Tuning a helical minibinder against an Hsp90 activator homologue

The starting design is a 94-residue minibinder that lays its third helix across the target, an Activator of Hsp90 ATPase homologue 1/2-like C-terminal domain-containing protein from Planococcaceae.

Target: MRAEIIQDKQGYTATFSRTLAHTPQSVWQMLTDNQKLKQWFSELSVEDLKEGGTMRFDFEDGSYEELAILEYEEGSILGFEWWKDQVHFEVRSLNRDTQLLLIETIRQITPHTAKDLTGWHVCLDVIQARLDGAEIDRDQEWQKELPEYERLLDSLTGSLG

Starting binder: MEERRRSASSAIAELVREAKERFEALKREIRKVSNPEEAYRLKREFFENLIKEFDELFKESKPEDFHFYWSRFYMLFNAMFYELEDLIKEYFSQ

A model of the two together, with the target as the first chain:
């Protein structure tokens, strides 16, 4: 399911929602266990898992960035800086399934925003595939979804004017 | 495979370096314009061109390299984009 995007006074909020046939604990580990994180976002890792702690983003040239953890609740909430923006993961029990929310707050839509949203969409597809023990082609998912996020953003900005 | 990935990494590193230099020049040019519409036109042209250059490098890569391009491009593009937005707003608010 593609993100739902709304505009507010501070910018935009993109909300991704997935229902996963897995325990909340197993979904949470995909976000917070570095061996699991590596399966869907190899550059990203947890350095200090707590409110006021850090996520780490490694670049291929050996440099890295530290991203502050802004919100933390064990087993349910992990929110952190995404450079000048923010991302927020939330894990909720939903009957016998788990709801995974990814909420990105964005200062403004840029010519890159469609690629950014597509990247998160594909990351969520990979999380589900890894939990399901299924194979996935990340590049095929990207090529499928990028035009859809471009269209979504065009309709939003054209509607606003 | 590893050699091709290294070659793409070298090409994107060079694009990043060149874009940063051009970005500094763009900031100087924006301080010379008299109205915000012209500043936003220069900003739009700069980032549209940068997108085109990045997309050409992406076309030269194998599909499995998209993650590399996304992470690198995100850093370069949005950091500069937001910085320039702040500069324009500050410049024309004085």
């Amino acid at each position: 399911m593609r993100a739902e995007i709304i505009q507010d006074k501070q910018g935009y909020t993109a909300t991704f929602s997935r229902t996963l046939a897995h325990t909340p604990q197993s979904v949470w580990q995909m976000l917070t266990d570095n061996q699991k994180l590596k399966q869907w976002f190899s550059e990203l890792s947890v350095e200090d898992l707590k409110e006021g702690g850090t996520m780490r983003f490694d670049f291929e040239d050996g440099s890295y960035e530290e991203l502050a953890i802004l919100e933390y609740e064990e087993g349910s909430i992990l929110g952190f800086e995404w450079w000048k923006d923010q991302v927020h993961f939330e894990v909720r029990s939903l009957n016998r399934d788990t709801q995974l929310l990814l909420i990105e707050t964005i200062r403004q839509i840029t010519p890159h925003t469609a690629k950014d949203l597509t990247g998160w969409h594909v990351c969520l597809d990979v999380i589900q595939a890894r939990l399901d023990g299924a194979e996935i082609d990340r590049d095929q998912e990207w090529q499928k979804e990028l035009p859809e996020y471009e269209r979504l953003l065009d309709s939003l900005t054209g509607s606003l004017g | 495979m590893e050699e091709r990935r290294r070659s793409a990494s070298s090409a994107i590193a060079e694009l990043v370096r060149e874009a940063k230099e051009r970005f500094e020049a763009l900031k100087r040019e924006i301080r010379k314009v008299s109205n915000p519409e012209e500043a936003y036109r220069l900003k739009r042209e700069f980032f549209e061109n940068l997108i085109k250059e990045f997309d050409e490098l992406f076309k030269e890569s194998k599909p499995e390299d998209f993650h590399f391009y996304w992470s690198r491009f995100y850093m370069l593009f949005n950091a500069m984009f937001y910085e320039l937005e702040d500069l324009i707003k500050e410049y024309f608010s004085q």

That helix meets target helices, strands and loops through aromatic and polar side chains, while the other two touch more lightly. All structures and outcomes here are computed, and none has been checked by experiment. Each trial mutates the parent, the best design so far. Mutations are on the binder's third helix unless noted, and their contact partners belong to the target.

Problem: What does Y82F + D86E do? Tyr82 lies against the target's Lys84, Asp85 and Arg107 and hydrogen bonds to Asp85, while Asp86 forms a salt bridge with Arg107.

Solution: The pair ranks lower. Phe82 touches Gln108 instead, and Glu86 finds no lasting partner. Either lost polar link could be responsible.

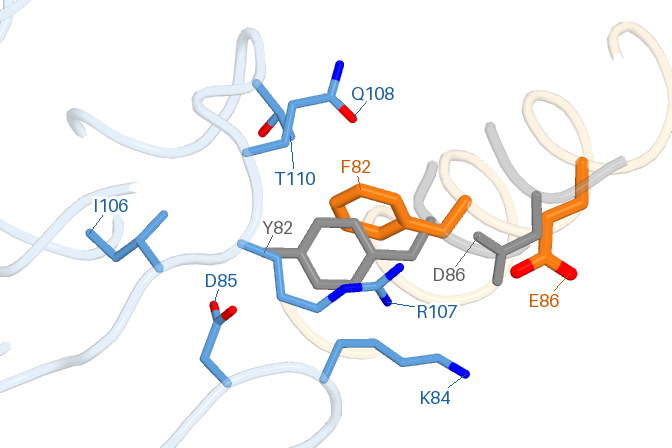
Y82F + D86E near the target's Asp85 and Arg107, with old side chains gray, new ones orange and target residues blue. Dashes in these pictures mark polar contacts in a single prediction; the text goes by what most predictions agree on, which may be fewer bonds.

Problem: How does W70E + M75I + N78H fare? Trp70 nestles among the target's Phe41, Lys115, Asp116, Gly119 and Trp142. Met75 touches Phe59 and Trp83, and Asn78 hydrogen bonds to Thr110.

Solution: It ranks far lower, with no reliable placement of the binder. Putting a charge in the tryptophan's largely nonpolar site is one plausible cause.

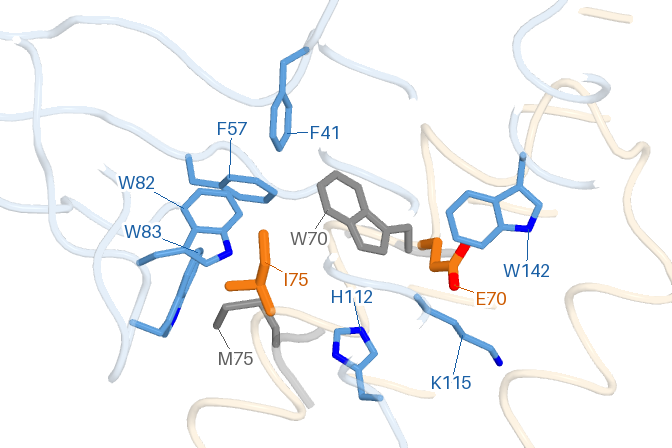
W70E and M75I with the target's Phe41, Trp83 and Trp142.

Problem: What about D86V alone, at the salt bridge to the target's Arg107?

Solution: The calculation strongly disfavors it and cannot dock the binder with confidence. Valine cannot pair with arginine, which suggests that the bridge matters.

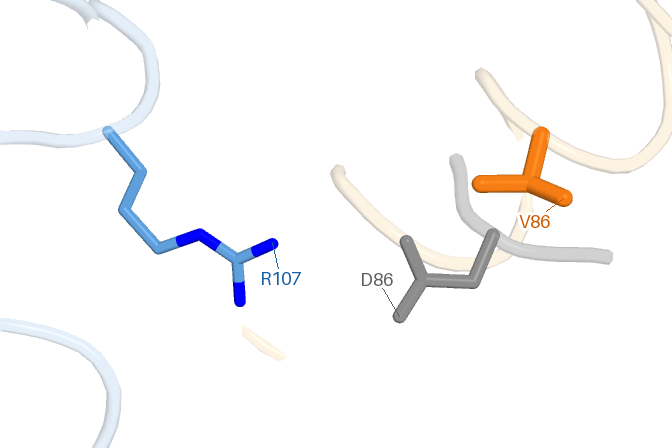
D86V beside the target's Arg107.

Problem: What follows from F66D, where Phe66 rests on the target's Arg138 and Trp142?

Solution: The ranking hardly moves, and the parent stays. Asp66 sits near the like-charged Glu43 and Trp70 loses some packing, so the contacts do not explain this tolerance.

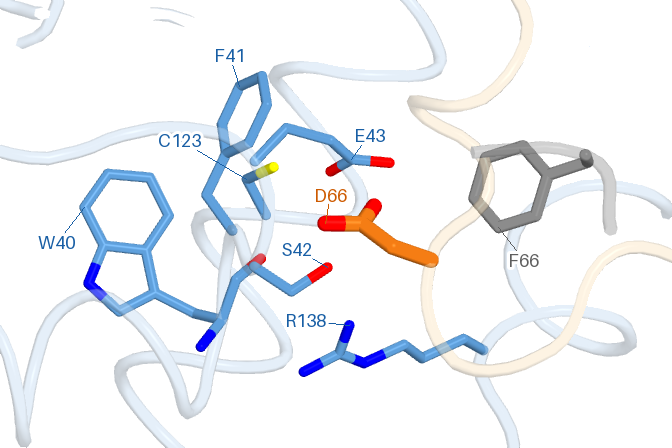
F66D near the target's Glu43 and Arg138, with the old binder overlaid on the new pose.

Problem: Arg72 touches the target's Phe59 and pairs with Asp61. How does R72I compare?

Solution: It ranks higher and becomes the parent. Ile72 contacts both Phe57 and Phe59, and fitting this aromatic patch apparently outweighs the lost salt bridge.

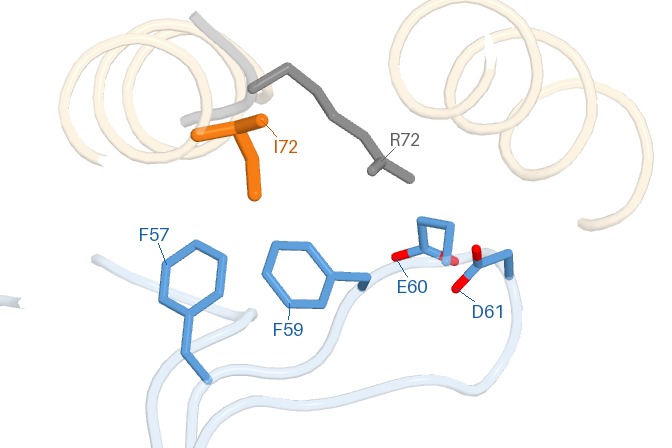
R72I with the target's Phe57, Phe59 and Asp61.

Problem: What comes of F66M + F68H + N78R? In this parent, Phe66 touches the target's Asp139 and Trp142, Phe68 touches Glu43 and Phe59, and Asn78 hydrogen bonds to Thr110.

Solution: The set is predicted to strengthen binding greatly, and all three carry forward. Met66 keeps the same partners, His68 hydrogen bonds to Glu43 and Glu60, and Arg78 forms salt bridges with Asp85, Glu104 and Asp116. Matching these acidic patches probably helps, though no mutation can be credited alone.

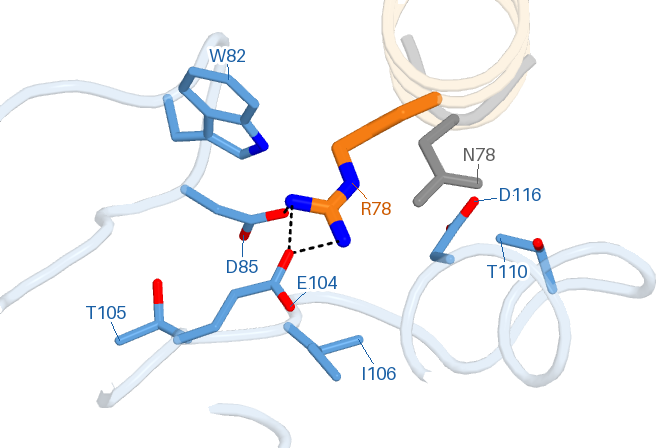
N78R with the target's Asp85, Glu104 and Asp116.

Problem: What is the effect of Y82R? Tyr82 now spans the target's Lys84, Asp85, Arg107 and Gln108, hydrogen bonding to Asp85 and the Arg107 backbone.

Solution: The mutant ranks far lower. The binder shifts, Arg82 pairs with the target's Glu81, and the second helix loses its hold on Pro111, Lys115 and Trp142. The tyrosine seems to keep the binder in register.

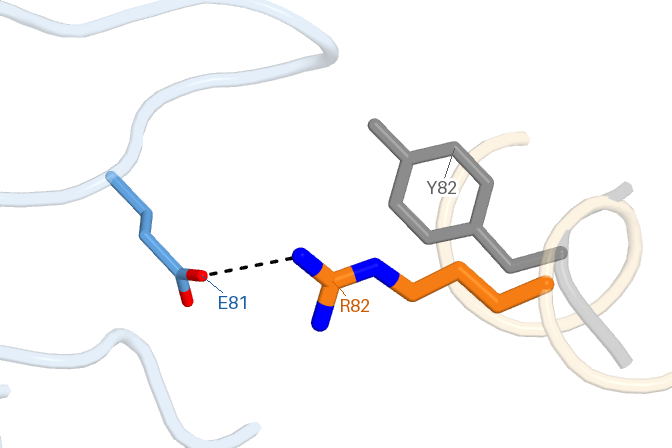
Y82R and the target's Glu81, with the old binder overlaid on the new pose.

Problem: Where does D55E + Y82L + K89Q land? Asp55, on the second helix, pairs with the target's Lys115, Tyr82 holds the surface around Asp85, and Lys89 grazes Gln108.

Solution: Far below the parent. The binder moves, Leu82 retains only Lys84, and neither Glu55 nor Gln89 has a stable contact. Losing the salt bridge and the tyrosine's hydrogen bonds may both contribute.

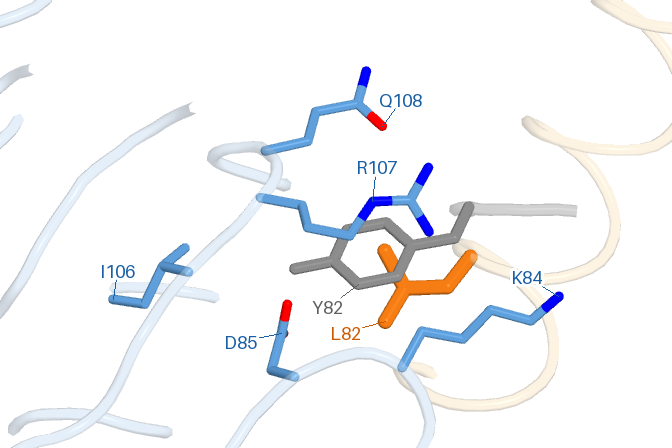
Y82L with the target's Lys84, Asp85 and Arg107.

Problem: How does H68F + F73R + Y74F perform? His68 bonds to the target's Glu43 and Glu60, Phe73 leans on His112, and Tyr74 hydrogen bonds to Trp82, Glu104 and Trp120.

Solution: Predicted binding weakens sharply. Phe68 and Arg73 make no lasting contact, and Phe74 only brushes His112. Phenylalanine cannot supply the side-chain hydrogen bonds at 68 or 74, a likely part of the cost.

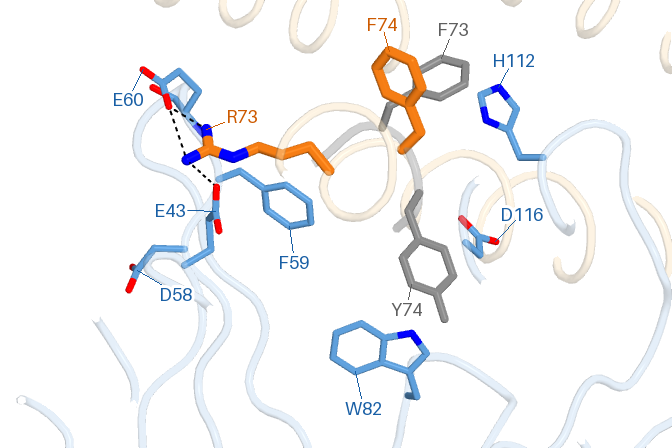
Y74F and F73R with the target's Trp82, His112 and Asp116.

Problem: What happens with A13H + W70S? Ala13, on the first helix, touches the target's Glu60, and Trp70 fills a pocket lined by Phe41, Asp116, Gly119, Trp120, Cys123 and Trp142.

Solution: The pair is heavily disfavored by the calculation. His13 reaches Asp61 and bonds to the Glu60 backbone, but Ser70 only skims Trp142. The emptied pocket probably dominates.

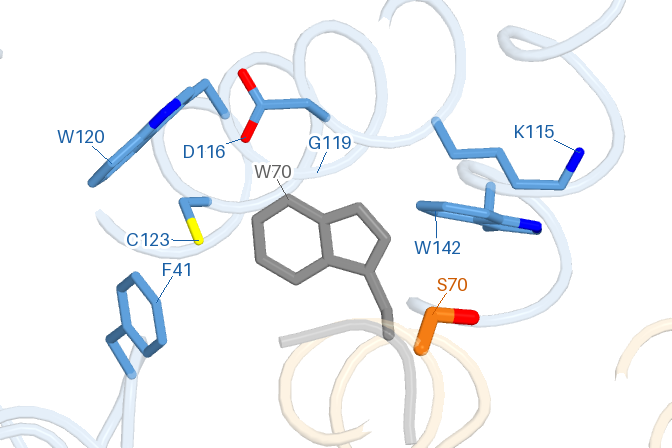
W70S with the target's Phe41, Trp120 and Trp142.

Problem: What does F54N + R78Q + Y82R bring? Phe54, on the second helix, grazes the target's His112, Arg78 engages the acidic cluster, and Tyr82 bonds to Asp85 and Arg107.

Solution: A far lower rank, and no dependable pose. Y82R was already costly alone, so the other two are hard to judge.

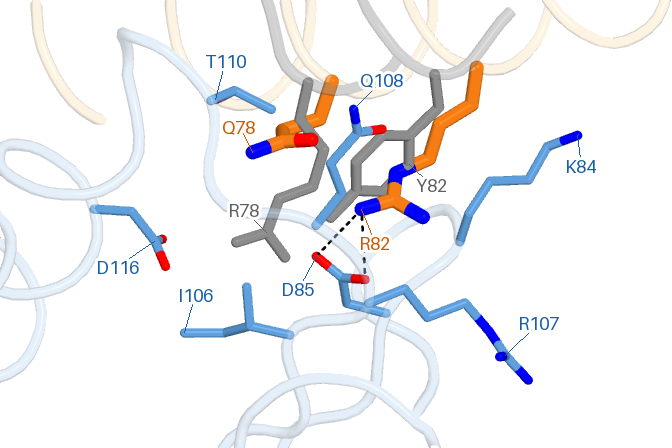
Y82R and R78Q with the target's Asp85, Arg107 and Asp116.

Problem: And S71P + Y82S? Ser71 touches the target's Phe41 and Phe57 and hydrogen bonds to Glu43, while Tyr82 covers Lys84, Asp85, Arg107 and Gln108.

Solution: This ranks far lower, and the binder's position is uncertain. Proline may disrupt the helix, and serine probably lacks tyrosine's reach.

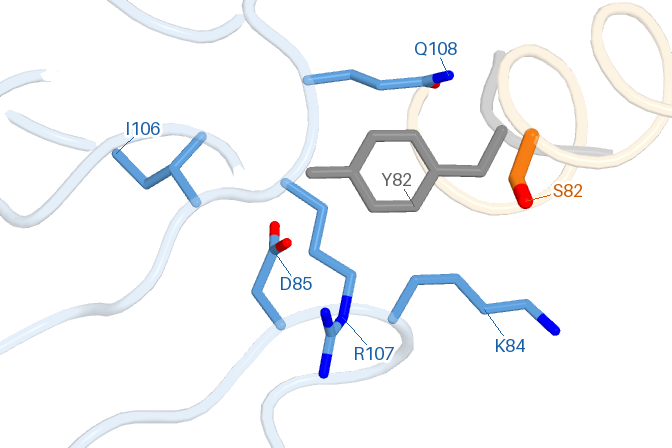
Y82S with the target's Lys84, Asp85 and Arg107.

Problem: How does Y74Q + M75V turn out? Tyr74 bonds to the target's Trp82, Glu104 and Trp120, and Met75 sits against Phe57, Phe59, Trp82 and Trp83.

Solution: The calculation favors it, making it the new parent. Gln74 keeps the bonds to both tryptophans, unlike the earlier phenylalanine, and Val75 keeps methionine's partners. The binder's Arg78 now also lies against the target's Trp82 and Trp83, so the smaller side chains may together allow a closer fit.

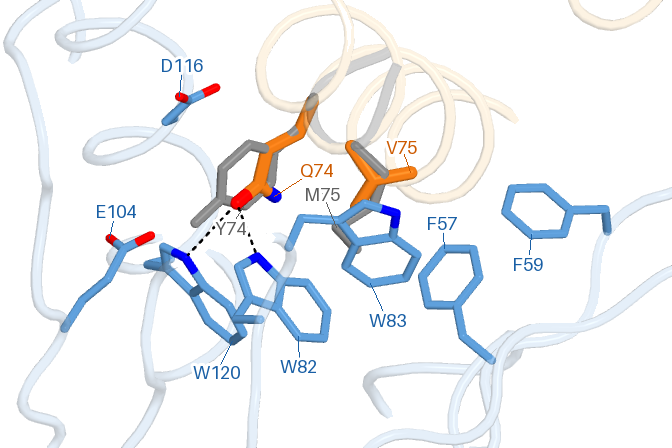
Y74Q + M75V with the target's Phe57, Phe59, Trp82 and Trp120.

Problem: Val16, on the first helix, has no regular target contact. What does V16Q change?

Solution: The rank is about level, and the mutation is not kept. Gln16 just brushes Phe59, apparently too lightly to matter.

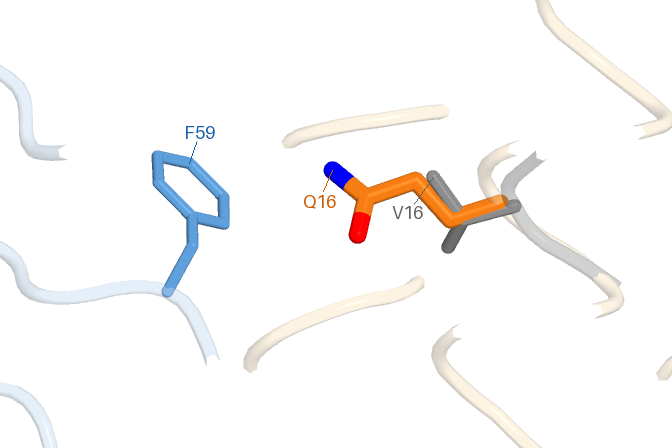
V16Q near the target's Phe59.

Problem: What results from H67S + W70G? His67 touches the target's Phe41 and hydrogen bonds to Glu43, and Trp70 occupies its pocket.

Solution: The pair is predicted to weaken binding. Ser67 bonds to Arg138 instead, and Gly70 leaves the pocket vacant, the likely cost. The contacts do not show why the drop is milder than with Ser70.

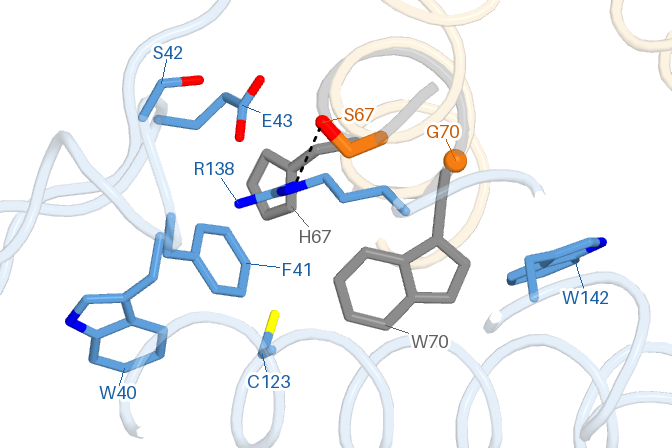
W70G + H67S with the target's Phe41, Arg138 and Trp142.

Problem: How does K20R compare, at a first-helix lysine with no persistent target partner?

Solution: It ranks much the same and is left behind. Arg20 finds no partner either, which likely explains the tie.

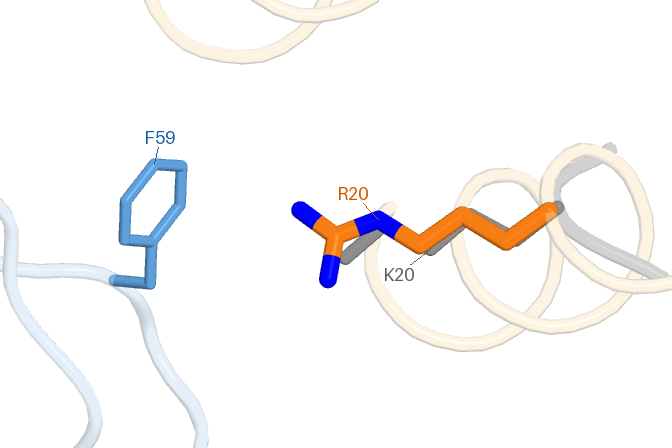
K20R with the target's Phe59.

Problem: What does A79K + K89E do? Ala79 grazes the target's Trp83, and Lys89 has no stable contact.

Solution: Predicted binding is essentially unchanged, so the parent stays. Lys79 lies on Trp83 and pairs with Glu65, while Glu89 remains free. The binder's Gln74, Val75 and Tyr82 lose some contacts, perhaps cancelling the gain.

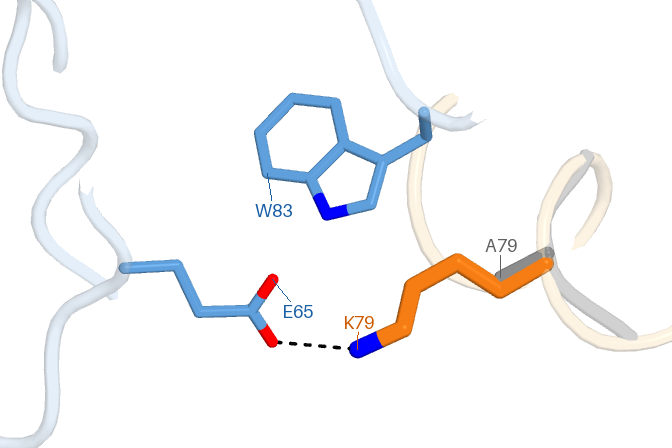
A79K with the target's Glu65 and Trp83.

The best design carries F66M + F68H + R72I + Y74Q + M75V + N78R. It ranks far above the start, with a confidently predicted interface.

Final binder: MEERRRSASSAIAELVREAKERFEALKREIRKVSNPEEAYRLKREFFENLIKEFDELFKESKPEDMHHYWSIFQVLFRAMFYELEDLIKEYFSQ

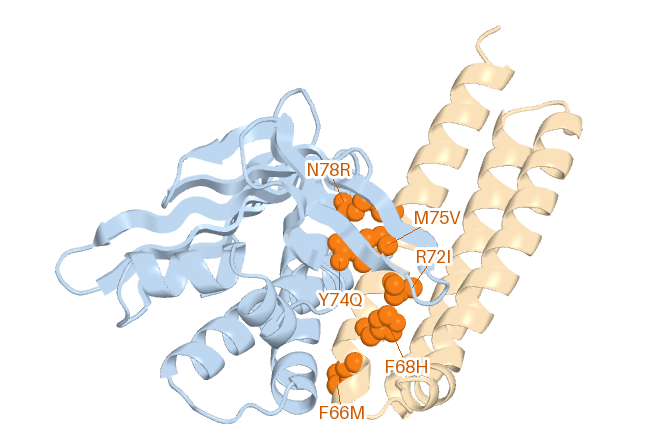
The final complex, with the target pale blue, the binder pale orange and side chains that differ from the start as orange spheres.

The predictions favor a third helix that matches the target patch by patch. They favor tryptophan at binder position 70 for the pocket, and compact nonpolar residues at 72 and 75 against the target's Phe57 and Phe59. Hydrogen bonders suit 68, facing Glu43 and Glu60, and 74, facing Trp82 and Trp120, while arginine at 78 complements Asp85, Glu104 and Asp116. Of these, only position 72 was tested alone.

Single mutations also support keeping the binder's Tyr82, by the target's Asp85, and Asp86, opposite Arg107. Positions 16, 20 and 66 look tolerant. The calculation disfavors designs that empty the tryptophan pocket, put proline in the contact helix, or replace Tyr82 or Asp86.